# A nanobody against bacterial acyl carrier protein

A helical methionine, with hydrophobic neighbours on one side and acidic residues on the other, marked the nanobody's site on the target, a bacterial acyl carrier protein. All structures and binding outcomes here were computed, and none was checked by experiment.

Target sequence: METITRKKIEQSCLQTIAVEMGLKSNDLNTEMNLRDDLDIVSLDAMNIIMALEDEFKIEADIETVLEMQKVSDIIDHLEIRINS

Starting nanobody: QVQLQESGGGLVQAGGSLRLSCTTSGFTDSIKLLSWFRQAPGEEREFVGAINGDSGRTYYADSVKGRFTISRDNAKNTFYLQMNSLKTEDTAVYYCAAFERDPYTGRYAVYWGQGTQVTVSS

Structure prediction before any mutation:
Amino acid sequence: METITRKKIEQSCLQTIAVEMGLKSNDLNTEMNLRDDLDIVSLDAMNIIMALEDEFKIEADIETVLEMQKVSDIIDHLEIRINS
Amino acid sequence: QVQLQESGGGLVQAGGSLRLSCTTSGFTDSIKLLSWFRQAPGEEREFVGAINGDSGRTYYADSVKGRFTISRDNAKNTFYLQMNSLKTEDTAVYYCAAFERDPYTGRYAVYWGQGTQVTVSS
């Protein structure tokens, strides 16, 4: 399995959120709240995670992703799934 | 034409069981995820559970985990939601959904059924 840096995962995550939500990635940061800061609801989160699964060729735990609060929680989850 | 049709909804007493069916048509084998959502009046549409089209892995919202089971019969192009130990809080319109990847954009299109009413009385 390829080892991918957390920085690369972070860049991909912020870019994917920007695309799906119609935002600029430079306006995003990892401490933002998914619901409160970005208006990401369950359907948005599912689309975001599926795009990231395709990019990194992993299967994320949808149950866990839907309960996450911050962008950094998604990055933490992806890092575990990509590097395990 | 990509279409989904739910069936099996109805009225049931609390503690009872129902099985919902979702028949899919017009799809290729490109469906990433098949999912159940539900919506009570005045609320947002809520995730219930899903089955991954490739791995067959199932996922459930915490509120239904241990009570609901998703399964699929590929020969019939149908997937199911088995609902056990129903509670009045489970009363909602239940929708099936399919997530299909657009090969040109890499984004997912979501296709919805029309919904089937589940009513759980005390």

Numbering runs sequentially along each chain and follows no antibody scheme. Residues belong to the binder unless marked as the target's. Each step altered the incumbent, the best design up to that point.

## The loops around target Met50 and Glu59

Applied to the starting design, histidine in place of Arg57 and arginine in place of Tyr108 were predicted to disfavor binding strongly. Arg57 in CDR2 had formed a salt bridge with target Asp61, while Tyr108 in CDR3 had rested against target Met50 and hydrogen-bonded to target Asp54. The variant had no reliable pose, and the cost could not be assigned to either substitution.

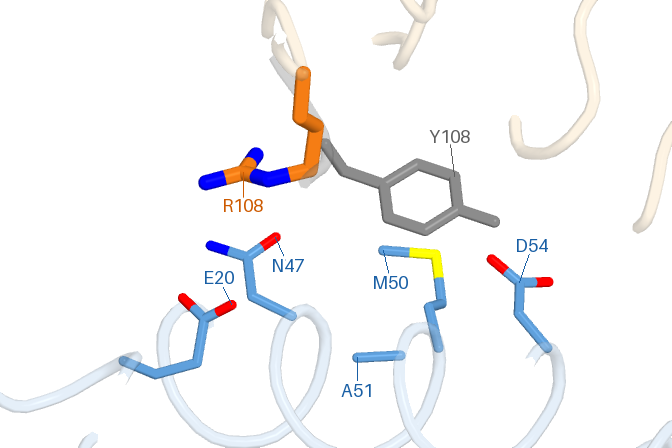
Arginine (orange) in place of Tyr108 (gray), overlaid on the earlier pose, with target Glu20, Asn47, Met50, Ala51 and Asp54 in blue. These views use one predicted model apiece and draw its polar contacts as dashes; the text goes by what most predictions agree on, which may be fewer bonds.

The mutant with leucine in place of Lys32 and threonine in place of Asn52 was expected to bind far less avidly than the incumbent. Lys32 in CDR1 had lain along target Met50 and paired with target Glu53 and Asp54, and Asn52 in CDR2 had hydrogen-bonded to target Glu59. Leucine cannot form salt bridges, a plausible cost, though no dependable structure emerged.

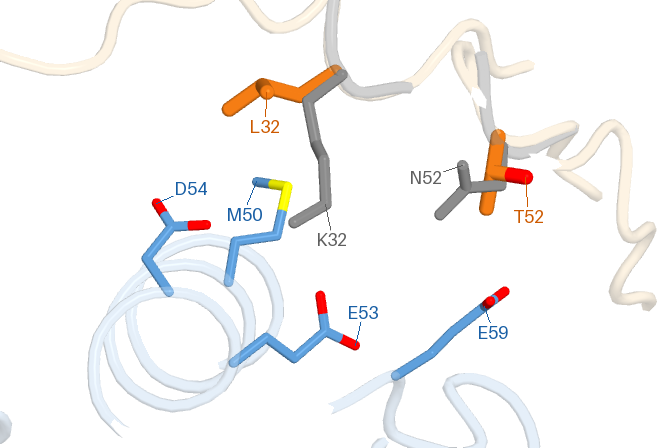
Leucine in place of Lys32 and threonine in place of Asn52, overlaid on the earlier pose beside target Met50, Glu53, Asp54 and Glu59.

For isoleucine in place of Leu34 and arginine in place of Ser55, the prediction was improved binding, and both were carried forward. Position 34 in CDR1 made no lasting contact before or after, and position 55 in CDR2 gave up its hydrogen bond to target Glu59. Arg57 now paired with that glutamate and Phe99 met target Asn47, so the benefit may have been indirect.

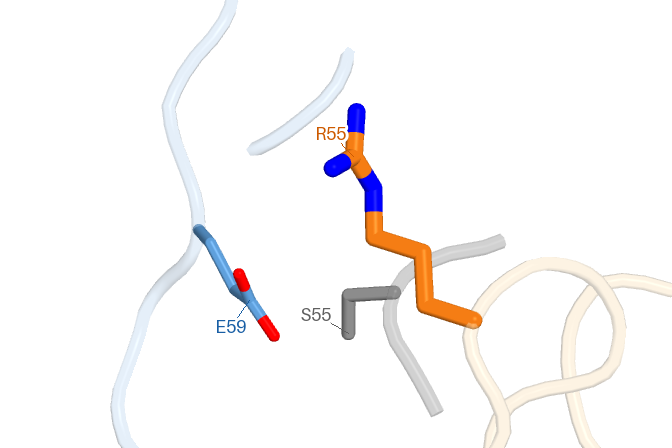
Arginine in place of Ser55, with target Glu59.

In predicted binding, the variant with arginine in place of Asn52 and proline in place of Val110 was improved, and it became the incumbent. Asn52 had by then only grazed target Glu59. Arg52 formed salt bridges with target Glu53 and Glu59 and hydrogen-bonded to the backbone of target Ala60. Pro110 in CDR3 leaned on target Leu43, as valine had. A long cation among acids seemed the likelier contributor, although this step did not separate the two.

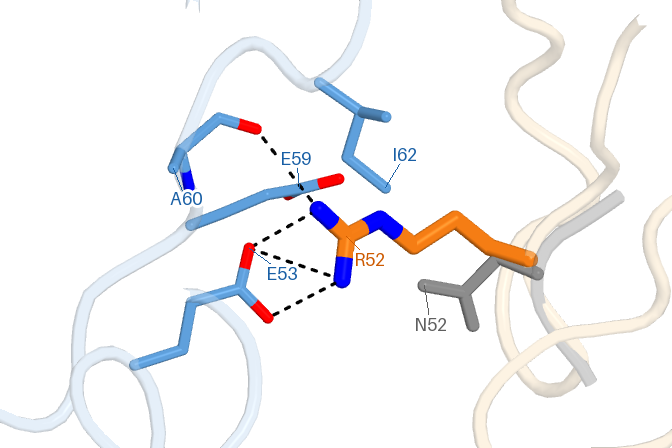
Arginine in place of Asn52, with target Glu53, Glu59, Ala60 and Ile62.

## CDR2, its neighbours and the target's acidic loop

Given phenylalanine in place of Ser35 and lysine in place of Arg52, modelled binding dropped sharply. Ser35 in CDR1 had just brushed target Met46, where a ring may not have fitted. Lysine kept the charge at position 52 but lacked arginine's broad hydrogen-bonding head. Without a trustworthy pose, both explanations remained inferences.

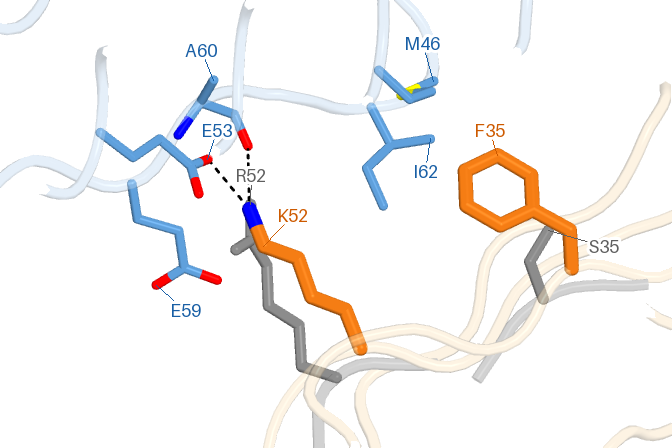
Lysine in place of Arg52 and phenylalanine in place of Ser35, with target Met46, Glu53, Glu59 and Ala60.

Applied to the incumbent, phenylalanine in place of Tyr59 was predicted to be roughly binding-neutral, and it was not kept. This CDR2 ring lost its hydrogen bond to target Glu59 and its contact with target Asp61, but still covered target Ile62 and Glu63. The hydroxyl therefore appeared dispensable.

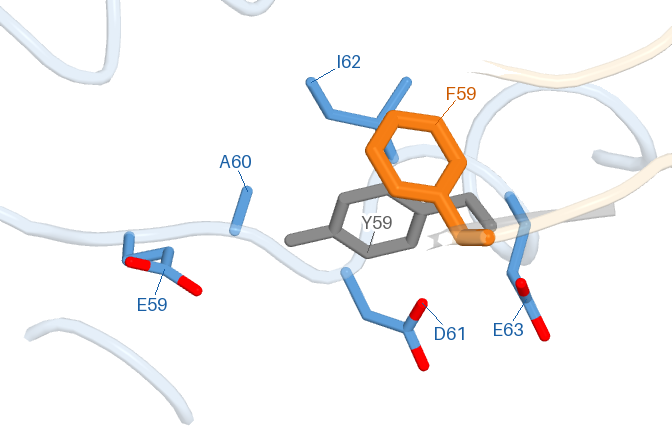
Phenylalanine in place of Tyr59, with target Glu59 through Glu63.

The mutant with tyrosine in place of Arg52 and lysine in place of Tyr108 was expected to bind much more weakly than the incumbent. It could not be placed with confidence. The pair removed a cation from between target Glu53 and Glu59 and a ring from target Met50, and either loss might have sufficed.

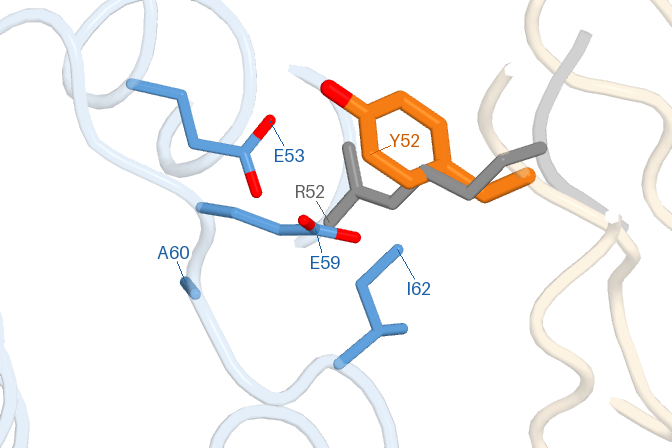
Tyrosine in place of Arg52, overlaid on the earlier pose beside target Glu53, Glu59, Ala60 and Ile62.

For histidine in place of Arg52 and alanine in place of Tyr59, the model returned severely impaired binding. His52 touched target Ile62 but made none of arginine's salt bridges or its backbone hydrogen bond. Ala59 still met target Ile62 and Glu63, with less surface to offer, and no longer reached target Glu59 or Asp61.

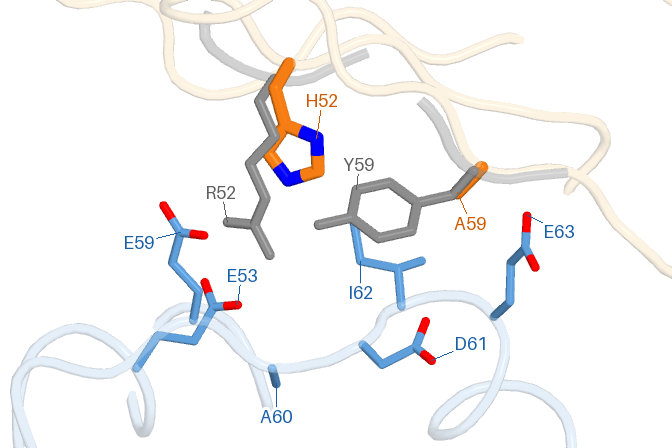
Alanine in place of Tyr59 and histidine in place of Arg52, with target Glu53 and Glu59 through Glu63.

## CDR1, CDR2 and CDR3 along the Met50 helix

Binding-wise, the variant with valine in place of Glu100 and phenylalanine in place of Tyr108 was predicted to be essentially unchanged, so the incumbent stayed. Position 100 in CDR3 had no stable contact in either form. Phe108 remained against target Met50 and Asp54 without the hydrogen bond, suggesting that the ring mattered more than its hydroxyl. Lys32 also lost its salt bridge to target Asp54, while Leu33 and Phe47 gained contacts with target Met46 and Ser42, respectively.

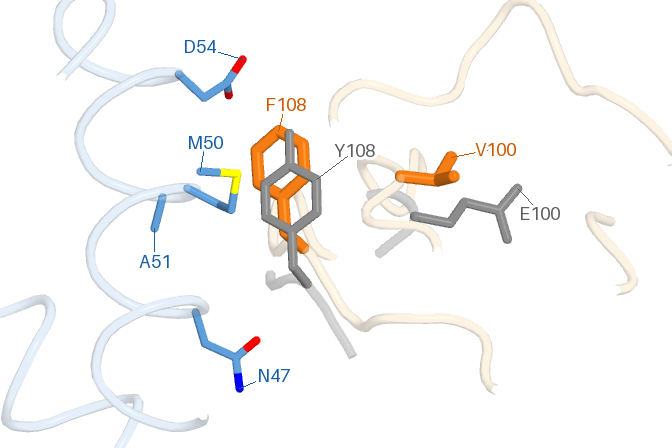
Phenylalanine in place of Tyr108 and valine in place of Glu100, with target Asn47, Met50, Ala51 and Asp54.

With valine in place of Lys32 and arginine in place of Tyr59, computed binding fell steeply, and no credible pose was found. Valine could not replace lysine's pairing with target Glu53 and Asp54. Arginine suited the nearby acids in charge, but it removed the ring that had lain over target Ile62.

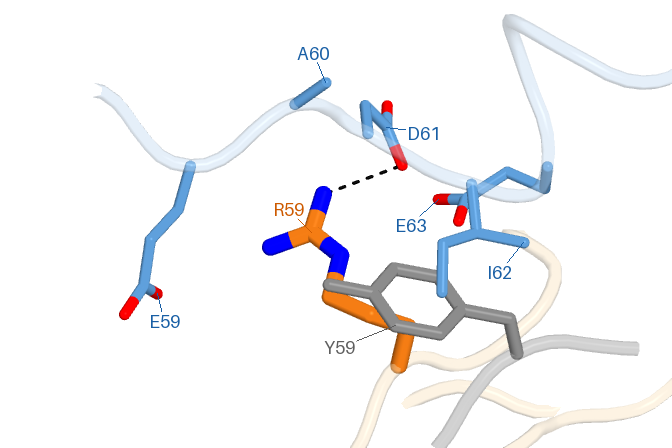
Arginine in place of Tyr59, with target Glu59 through Glu63.

Applied to the incumbent, threonine in place of Gly53 favored predicted binding and was retained. Neither residue at this CDR2 position held a contact with the target. Lys32 gained a hydrogen bond to the backbone of target Met50, but Tyr59 lost its bond to target Glu59, Phe37 left target Leu43, and the binder's own Asp54 came near the like-charged target Glu59. Threonine may have stiffened the loop, but the contacts alone did not explain the gain.

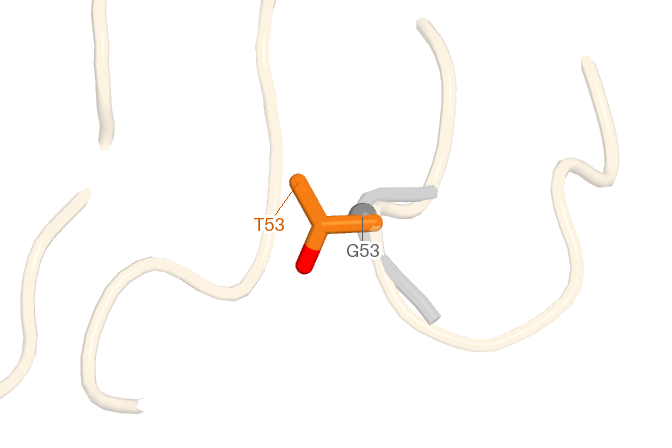
Threonine in place of Gly53, with no target residue near enough to draw.

The mutant with valine in place of Lys32 and asparagine in place of Tyr108 was expected to bind far less tightly than the new incumbent. Both original side chains had engaged target Met50 and Asp54, and Tyr108 had also reached target Ala51. The shorter replacements probably left that helix poorly covered, though their pose was too uncertain to tell.

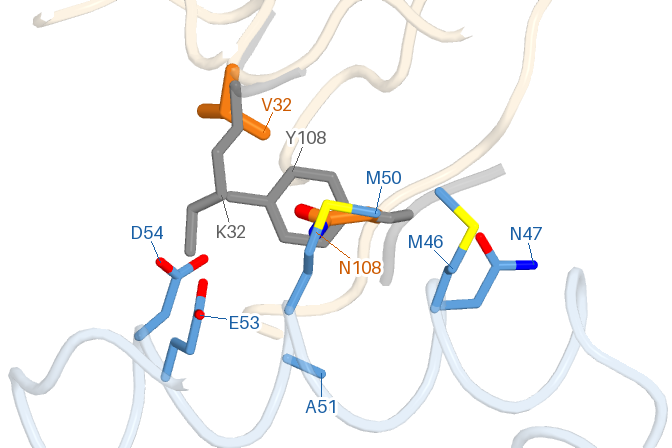
Asparagine in place of Tyr108 and valine in place of Lys32, overlaid on the earlier pose beside target Met50, Ala51, Glu53 and Asp54.

## The arginines facing target Glu59

For histidine in place of Arg52 alone, the prediction was greatly impaired binding. His52 only skimmed target Glu59, losing the salt bridges to target Glu53 and Glu59 and the hydrogen bond to target Ala60. This step isolated the value of Arg52: histidine, shorter and mostly neutral, apparently could not span the acids.

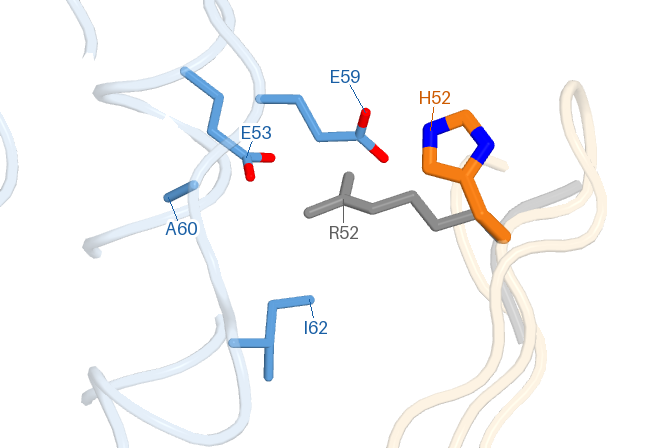
Histidine in place of Arg52, with target Glu53, Glu59, Ala60 and Ile62.

In modelled binding, the variant with tyrosine in place of Ser35 and glutamine in place of Arg57 was heavily impaired. No reliable pose resulted. Neutral glutamine could not keep the salt bridges to target Glu59 and Asp61, and a ring at position 35 may again have crowded target Met46.

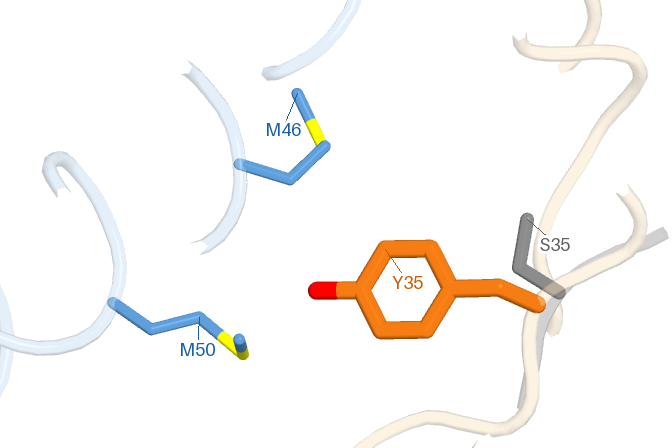
Tyrosine in place of Ser35, with target Met46 and Met50.

## CDR3 and CDR1 around target Asp54

Given leucine in place of Tyr108, predicted binding dropped sharply, and the complex could not be modelled confidently. Since nothing else was changed, hydrophobicity alone seemed insufficient here. A flat ring probably fitted the surface of target Met50, Ala51 and Asp54 better than a branched chain.

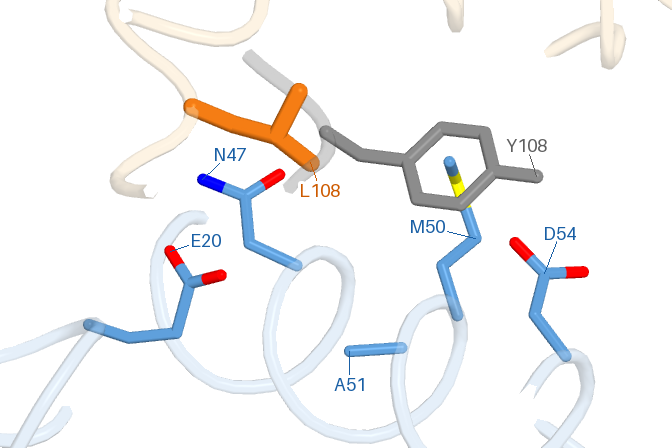
Leucine in place of Tyr108, with target Glu20, Asn47, Met50, Ala51 and Asp54.

Applied to the incumbent, isoleucine in place of Tyr108 and valine in place of Pro110 were predicted to disfavor binding. Ile108 kept target Met50 and Ala51 but lost target Asp54, while Val110 still met target Leu43. Lys32 also let go of target Met50 and Glu53, hinting that the ring had helped position it. Why this cost less than leucine was unclear.

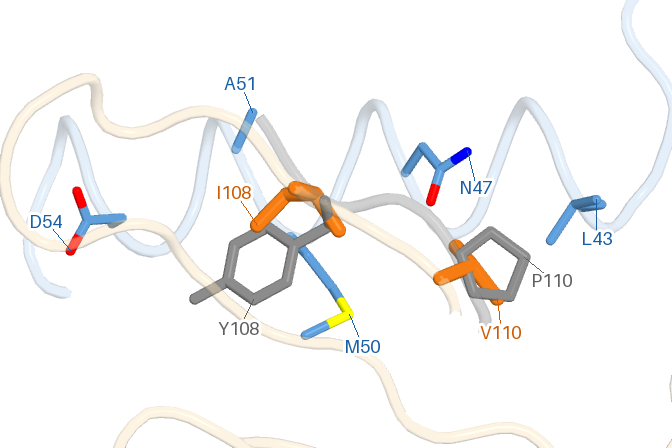
Isoleucine in place of Tyr108 and valine in place of Pro110, with target Leu43, Met50, Ala51 and Asp54.

The mutant with glutamine in place of Lys32 and proline in place of Tyr108 was expected to bind far less avidly than the incumbent. Gln32 stayed against target Met50 without lysine's polar bonds, and Pro108 touched target Glu20 instead of the Met50 helix. Salt bridges from Arg52, Arg101 and Arg107 were also lost, suggesting a wider disturbance.

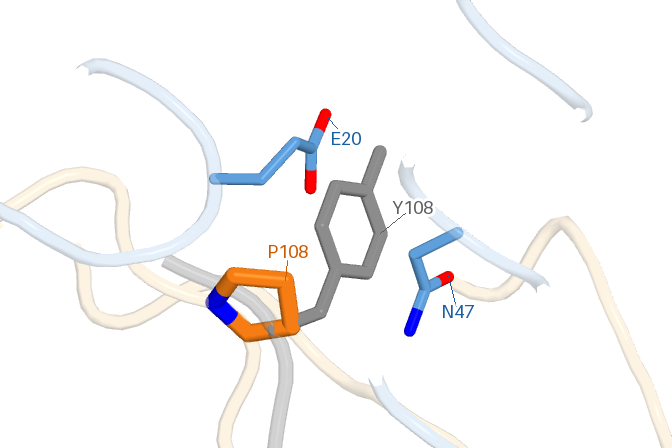
Proline in place of Tyr108, with the earlier binder overlaid on the new pose beside target Glu20 and Asn47.

For glutamine in place of Lys32 and serine in place of Ala109, the model gave much poorer binding. Gln32 scarcely reached target Met50 and formed no salt bridges, and Tyr108 lost its hydrogen bond to target Asp54. Ala109 in CDR3 had only grazed target Asn47, and serine made no lasting contact, so the missing lysine was the likelier, though unproven, cause.

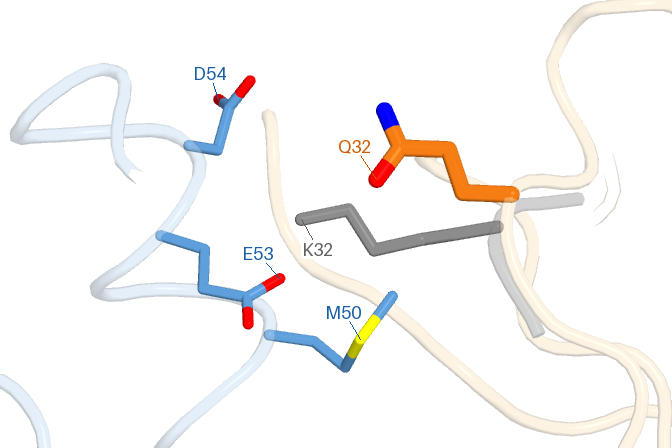
Glutamine in place of Lys32, with target Met50, Glu53 and Asp54.

## The whole interface

The best design carried Ile34, Arg52, Thr53, Arg55 and Pro110. It was predicted to bind far better than the start, with a confidently modelled interface.

Final sequence: QVQLQESGGGLVQAGGSLRLSCTTSGFTDSIKLISWFRQAPGEEREFVGAIRTDRGRTYYADSVKGRFTISRDNAKNTFYLQMNSLKTEDTAVYYCAAFERDPYTGRYAPYWGQGTQVTVSS

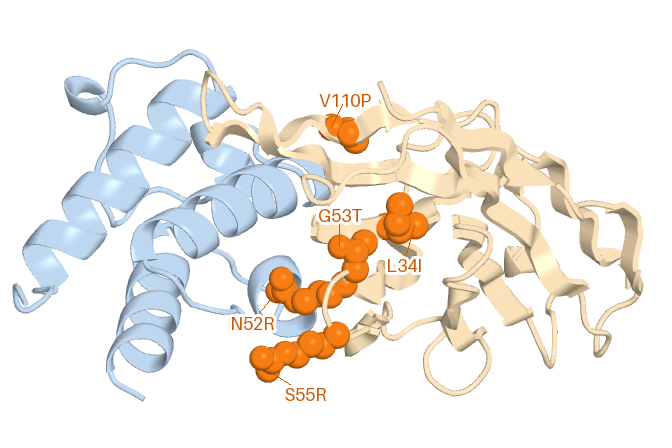
The final complex, with the target pale blue, the binder pale orange and side chains that differ from the start as orange spheres.

The predictions favored a hydrophobic centre bordered by positive charge. Leu33, Phe37, Phe47, Phe99, Pro110 and Trp112 covered target Leu43, Met46, Met50, Ile62 and Leu66, while Lys65, Arg101 and Arg107 paired with surrounding acids. The clearest preferences were for arginine at position 52, between target Glu53 and Glu59, and an aromatic ring at 108, over target Met50 and Asp54. Lysine at 32, arginine at 57 and a ring at 59 also appeared favored, though they were removed only in paired substitutions. Phenylalanine was tolerated at 59 and 108, and threonine was preferred to glycine at 53 without touching the target.

The predictions argued against histidine at 52 and non-aromatic side chains at 108 and, less conclusively, against neutral residues at 32 or 57 and bulky rings at 35.